# Nanobody substitutions against a YcfA-like protein

The target was a YcfA-like protein from Marine Group I, possibly a single domain of it.

Target sequence: MKIKDYPELSWKQIQQVLENKGYVEIQMNEKCYIHLQKDKKNVRIIKVEKVPRLFLQHIINETRIPIEAFVNAK

Starting nanobody (VHH): EVQLVESGGGQVETGGSLRLSCQASGSISSVAIYAWFRQRPGKEREFVATISASSGETTYGSSVKGRFTISRDNAKSTVYLQMNSLKPEDTAVYYCYALTRSSSSWGQGTQVTVSS

The target's site combined helical residues, including Leu54, Phe55, His58 and Glu62, with strand residues Tyr33, Arg44 and Ile46 and loops carrying Glu30, Cys32, Val48 and Pro52. Numbering runs sequentially along each chain and follows no antibody scheme.

All structures and effects here were computed, not measured, and real binding may differ. Each design was made from, and compared with, the best so far, called the parent.

## A35L and S52M

Binder Ala35 (CDR1) packed on target Phe55, while binder Ser52 (CDR2) grazed target Leu54. The sequence containing A35L and S52M was predicted to bind much more loosely. No reliable pose emerged; either larger side chain may have crowded the helix.

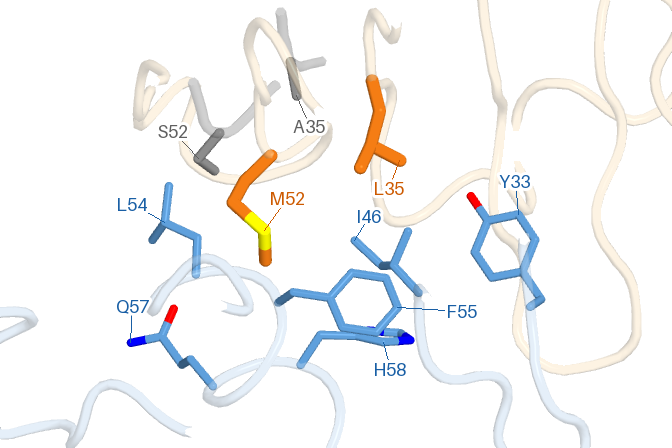
A35L and S52M near target Leu54 and Phe55, with old side chains gray, new ones orange and target residues blue. Here and below, any dashes link polar atoms that lie close in one sampled model; only those that persist from model to model count as bonds in the text.

## Y97R and R101F

In CDR3, Tyr97 packed on target Phe55 and Arg101 formed a salt bridge with target Glu62. With Y97R and R101F in place, predicted binding was far weaker. The pose was uncertain, and burying a charge near Phe55 was one possible cause.

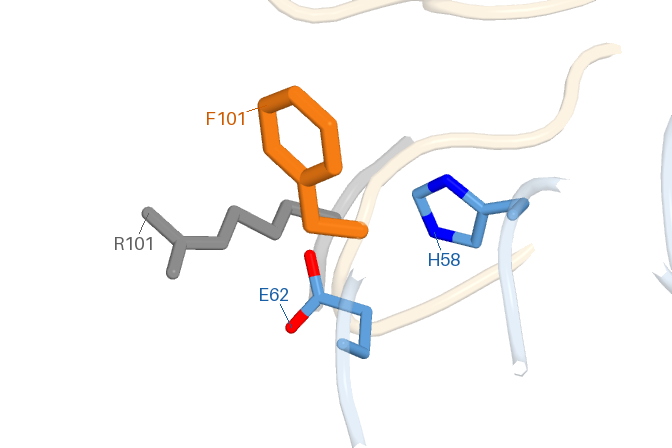
R101F laid onto the parent's pose, near target His58 and Glu62.

## Y97Q

This design changed only binder Tyr97, the ring against target Phe55. The prediction for Y97Q was enhanced binding, and it became the parent. Gln97 packed on and hydrogen-bonded to target Tyr33, while framework Arg45 gained contact with target Cys32. A slimmer, polar side chain apparently suited this spot, although binder Arg101 stopped packing on target Glu62.

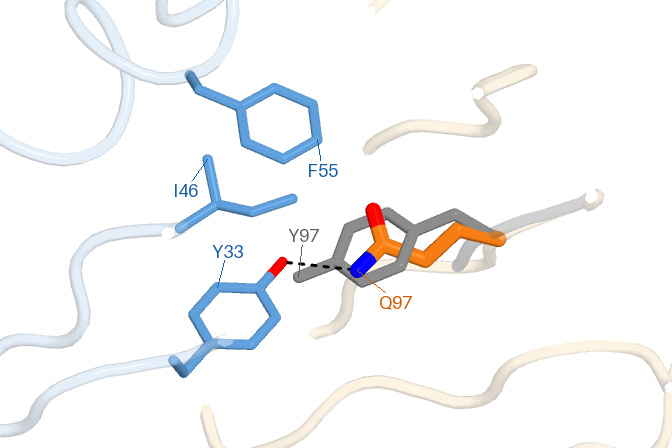
Y97Q with target Tyr33, Ile46 and Phe55.

## S52T and L99I

Binder Ser52 skimmed target Leu54, and Leu99 (CDR3) packed on target Tyr33 and Phe55. The design carrying S52T and L99I was expected to bind far more loosely. It had no dependable pose. Both new residues branch close to the backbone, which may have been awkward at either position.

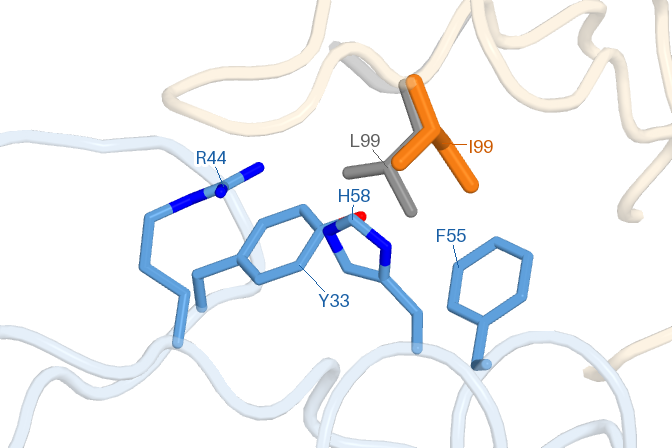
L99I laid onto the parent's pose, near target Tyr33 and Phe55.

## T50W

Binder Thr50 (CDR2) rested on target Pro52 and Phe55. With T50W, modelled binding was much weaker than the parent's. The complex could not be placed with confidence, probably because an indole ring needed more room than threonine had occupied.

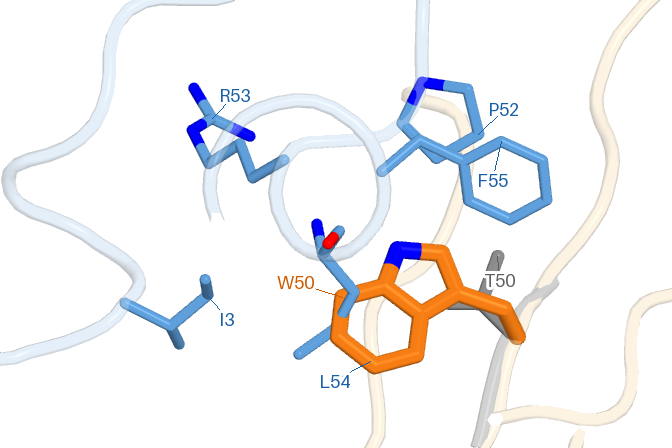
T50W laid onto the parent's pose, near target Pro52 and Phe55.

## S52D

Binder Ser52 made only glancing contact with target Leu54. The predicted effect of S52D was a large reduction in binding. Asp52 packed on Leu54, but binder Ala35, Phe37 and Thr50 lost target Phe55, Val48 and Pro52, respectively. A larger, charged group against leucine likely unsettled the neighboring packing.

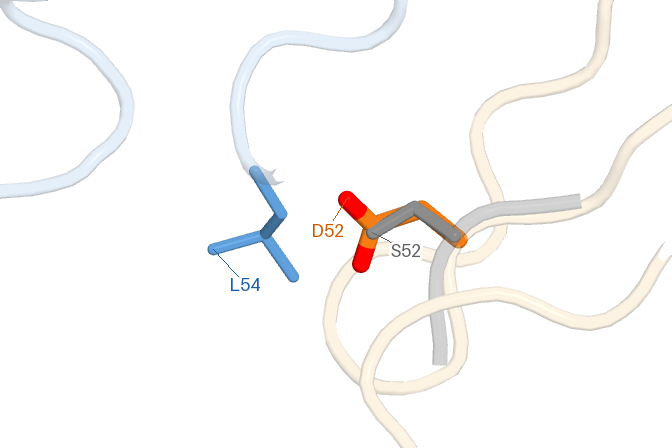
S52D beside target Leu54, with the old binder laid onto the new pose.

## T50S and R101Y

Binder Thr50 packed on target Pro52 and Phe55, while binder Arg101 now only brushed target Arg44, His58 and Glu62. The sequence containing T50S and R101Y was predicted to bind more loosely. Tyr101 packed on His58 and Glu62, but Ser50 hardly reached the target, and framework Trp106 lost target Cys32 and Ile46. Threonine's methyl group may have been missed.

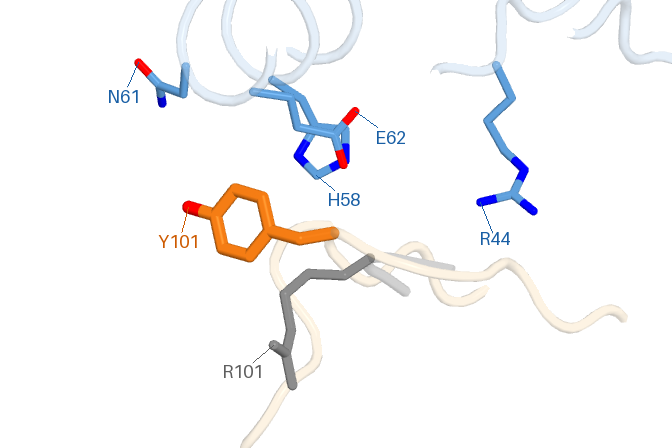
R101Y with target Arg44, His58 and Glu62.

## S104G

Binder Ser104 (CDR3) hydrogen-bonded to target Glu30 through both backbone and side chain, and packed on target Tyr33. With S104G in place, computed binding was weaker. Gly104 only grazed target Tyr33 and Arg44. Removing the hydroxyl and adding flexibility probably loosened this anchor.

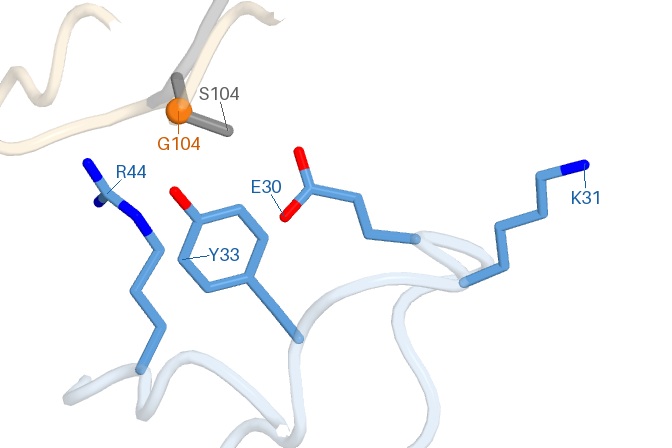
S104G with target Glu30, Tyr33 and Arg44.

## I33F and L99M

Binder Ile33 (CDR1) packed on target Leu54 and Phe55, and binder Leu99 on target Tyr33 and Phe55. The prediction for I33F with L99M was sharply reduced binding. Phe33 met target Leu54 and His58, and Met99 met target Arg44 and Phe55. Binder Ala35 and Phe37 both lost Phe55, suggesting that the new ring pried the core apart.

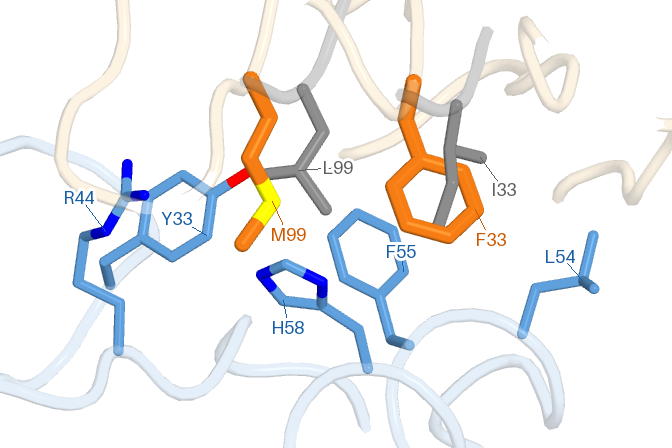
I33F and L99M near target Leu54, Phe55 and His58.

## A32K and L99M

Binder Ala32 (CDR1) had no steady contact, while binder Leu99 lay against target Tyr33 and Phe55. The design carrying A32K and L99M was predicted to bind more tightly and became the parent. Met99 packed on target Phe55 and His58, binder Ser102 made a backbone hydrogen bond to target Arg44, and binder Arg101 regained target Glu62. Lys32 found no steady partner. Flexible methionine may have fitted the helix better, though neither substitution was tested alone.

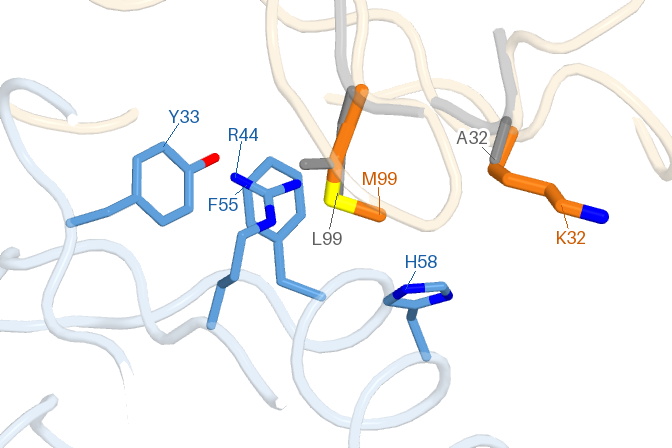
A32K and L99M, shown with target Tyr33, Phe55 and His58.

## S52Y and S102L

Binder Ser52 now packed on target Leu54, and Ser102 (CDR3) held target Arg44 through its backbone. With S52Y and S102L, expected binding was far weaker. No trustworthy pose resulted. Earlier designs pointed to bulk at binder position 52 as the likelier cause.

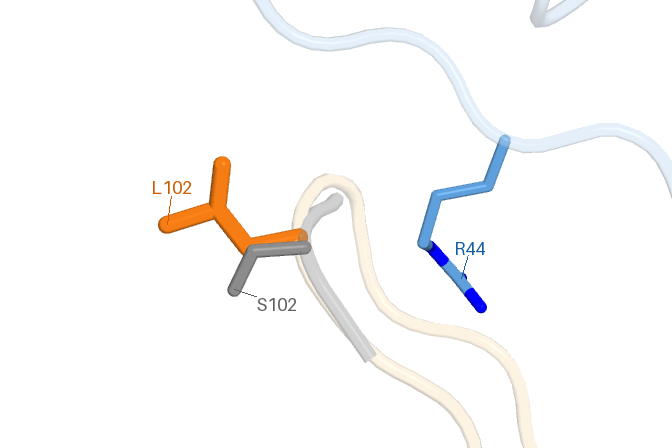
S102L laid onto the parent's pose, beside target Arg44.

## T100W

Binder Thr100 (CDR3) lightly touched target Arg44 and His58. T100W was predicted to reduce binding greatly. Trp100 made no steady contact, yet binder Phe37 traded target Val48 and Phe55 for Cys32, and binder Ala35 lost Phe55. The effect was probably indirect, perhaps through the shape of CDR3.

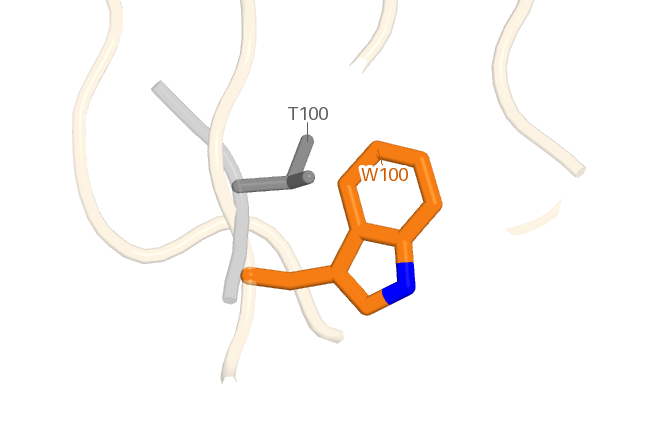
T100W, with no target residue close enough to draw.

## S52L

Binder Ser52 sat against target Leu54. The sequence containing S52L was predicted to bind much more loosely, and its pose was unreliable. Leucine matched its neighbor's hydrophobicity, so size seemed the more likely problem.

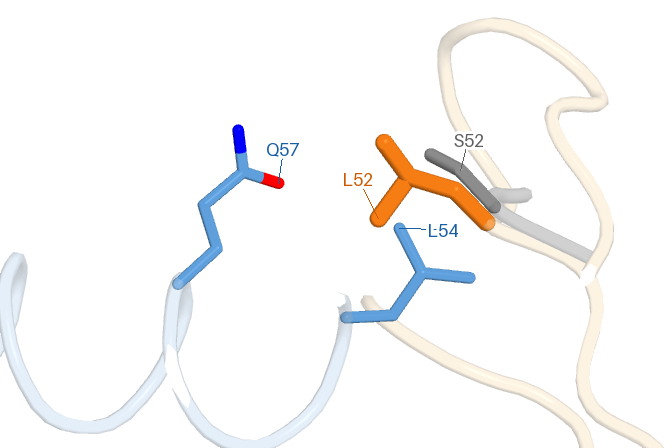
S52L with target Leu54 and Gln57.

## A35W and T50F

Binder Ala35 and Thr50 both packed on target Phe55, with Thr50 also on target Pro52. With A35W and T50F in place, modelled binding was far weaker. Trp35 reached target Ile46, Pro52 and Phe55, and Phe50 reached target Leu54 and Phe55. However, binder Phe37 lost target Val48 and Phe55, and binder Ile33 lost Leu54. The rings seemingly displaced existing packing.

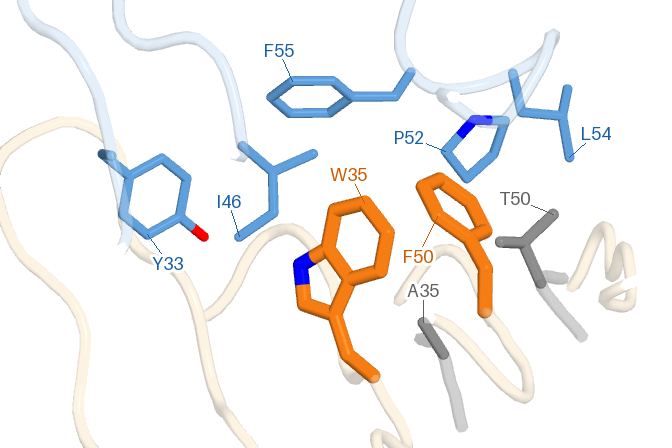
A35W and T50F near target Ile46, Pro52, Leu54 and Phe55.

## I51L and R101G

Binder Ile51 (CDR2) grazed target Leu54, and binder Arg101 formed a salt bridge with target Glu62. The prediction for I51L with R101G was enhanced binding, making this the parent. Both new residues made only faint contact, while binder Lys32 gained packing on target His58. The salt bridge was thus dispensable here. Glycine may have let CDR3 settle, but the two substitutions were not separated.

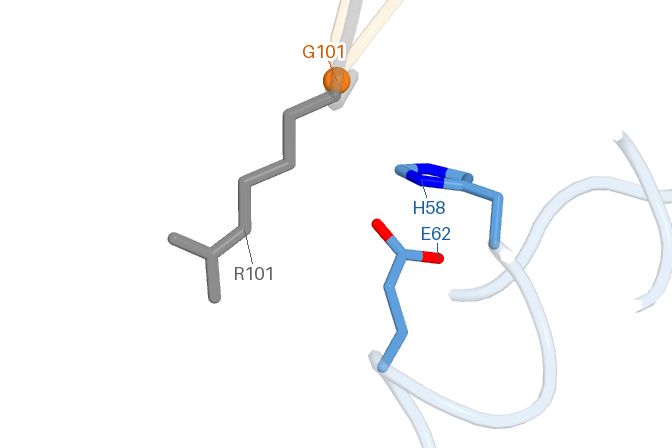
R101G with target His58 and Glu62.

## I28V and E57Y

Binder Ile28 (CDR1) had no steady contact, and Glu57 (CDR2) packed on target Ile3. The design carrying I28V and E57Y was predicted to bind about as tightly as the parent, which was kept. Val28 stayed clear of the target. Tyr57 retained Ile3 and added target Leu54, but binder Thr59 lost Ile3, plausibly an even trade.

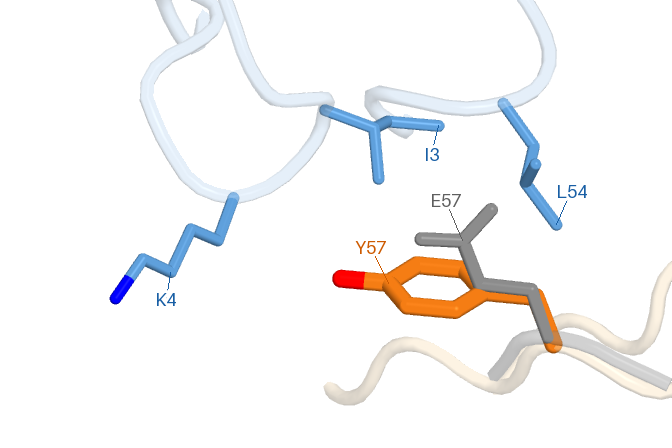
E57Y with target Ile3, Lys4 and Leu54.

## E57Y and T100W

Binder Glu57 rested on target Ile3, and binder Thr100 brushed target Arg44. With E57Y and T100W, computed binding was weaker. Tyr57 kept Ile3 and Trp100 skimmed target His58, while binder Ala35, Phe37 and Thr50 lost target Phe55, Val48 and Pro52, respectively. The resemblance to T100W alone implicated the tryptophan.

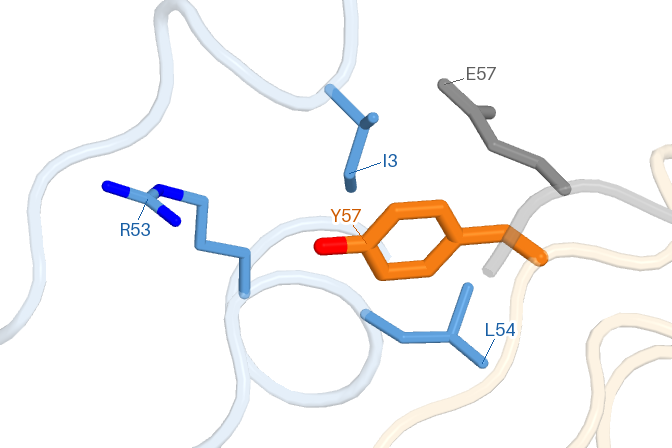
E57Y with target Ile3, Arg53 and Leu54.

## T50V and G101P

Binder Thr50 packed on target Pro52 and Phe55, while binder Gly101 lay lightly against target Arg44, His58 and Glu62. The predicted effect of T50V with G101P was a large loss of binding. The pose shifted, Val50 exchanged Pro52 for target Leu54, and binder Ala35 and Phe37 lost Phe55. Pro101 still made little contact. Either a stiffer CDR3 or the missing threonine hydroxyl could have been responsible.

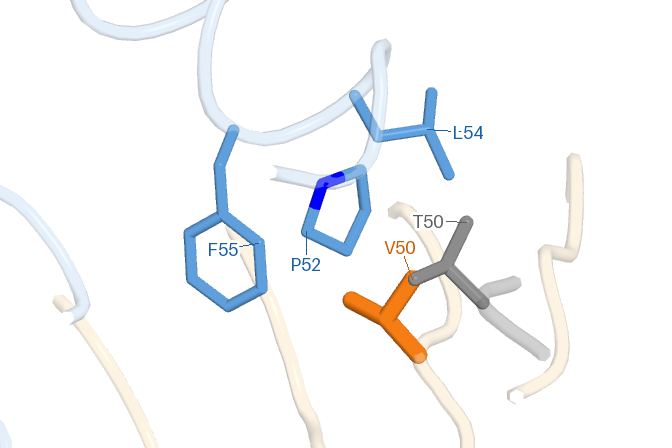
T50V with target Pro52, Leu54 and Phe55.

## S52N and S102L

Binder Ser52 just touched target Leu54, and binder Ser102 made its backbone hydrogen bond to target Arg44. The sequence containing S52N and S102L was predicted to bind more loosely. Leu102 preserved that bond and Asn52 packed on Leu54. These contacts did not explain the decline, although every design that enlarged binder position 52 fared worse.

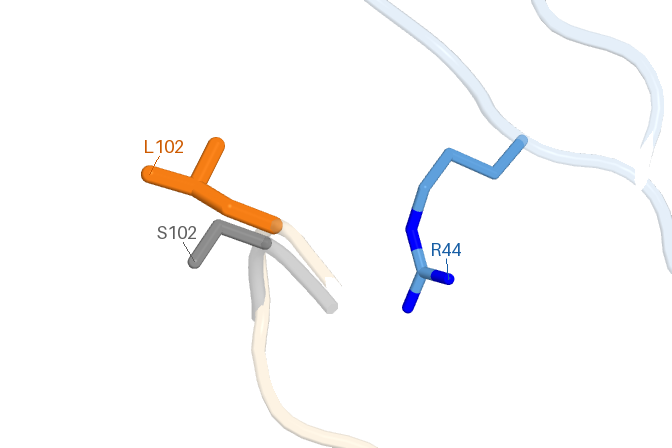
S102L beside target Arg44.

## The resulting nanobody

The best design carried A32K, I51L, Y97Q, L99M and R101G. It was predicted to bind far better than the starting nanobody, with a confidently modelled interface.

Final sequence: EVQLVESGGGQVETGGSLRLSCQASGSISSVKIYAWFRQRPGKEREFVATLSASSGETTYGSSVKGRFTISRDNAKSTVYLQMNSLKPEDTAVYYCQAMTGSSSSWGQGTQVTVSS

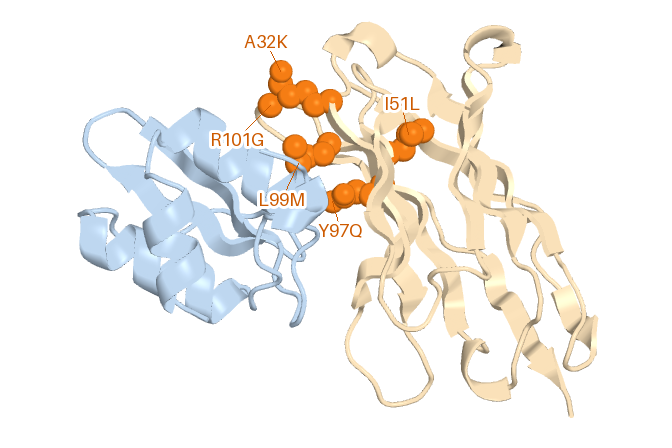
The final complex, with the target pale blue, the binder pale orange and changed side chains as orange spheres.

## What the predictions favored

The predictions favored a close hydrophobic fit around target Phe55, supplied by binder Ile33, Ala35, Phe37, Thr50 and Met99. Framework Phe37, Phe47 and Trp106 extended it over target Ile46, Val48, Pro52 and Cys32, while binder Lys32 and Met99 met target His58.

Beside this core, the models preferred uncharged polar residues. Binder Gln97 hydrogen-bonded to target Tyr33, the backbones of binder Ser102 and Ser103 held target Arg44, and binder Ser104 linked target Glu30, Tyr33 and Arg44. Glycine served at binder position 101, with no salt bridge needed.

The main thing to avoid was added bulk at binder positions 33, 35, 50, 52 and 100, with the clearest evidence from single substitutions at the last three. Alanine at 35, threonine at 50 and serine at 52 outperformed every design that replaced them. New contacts did not improve predicted binding when they cost the existing packing on target Phe55 and Val48.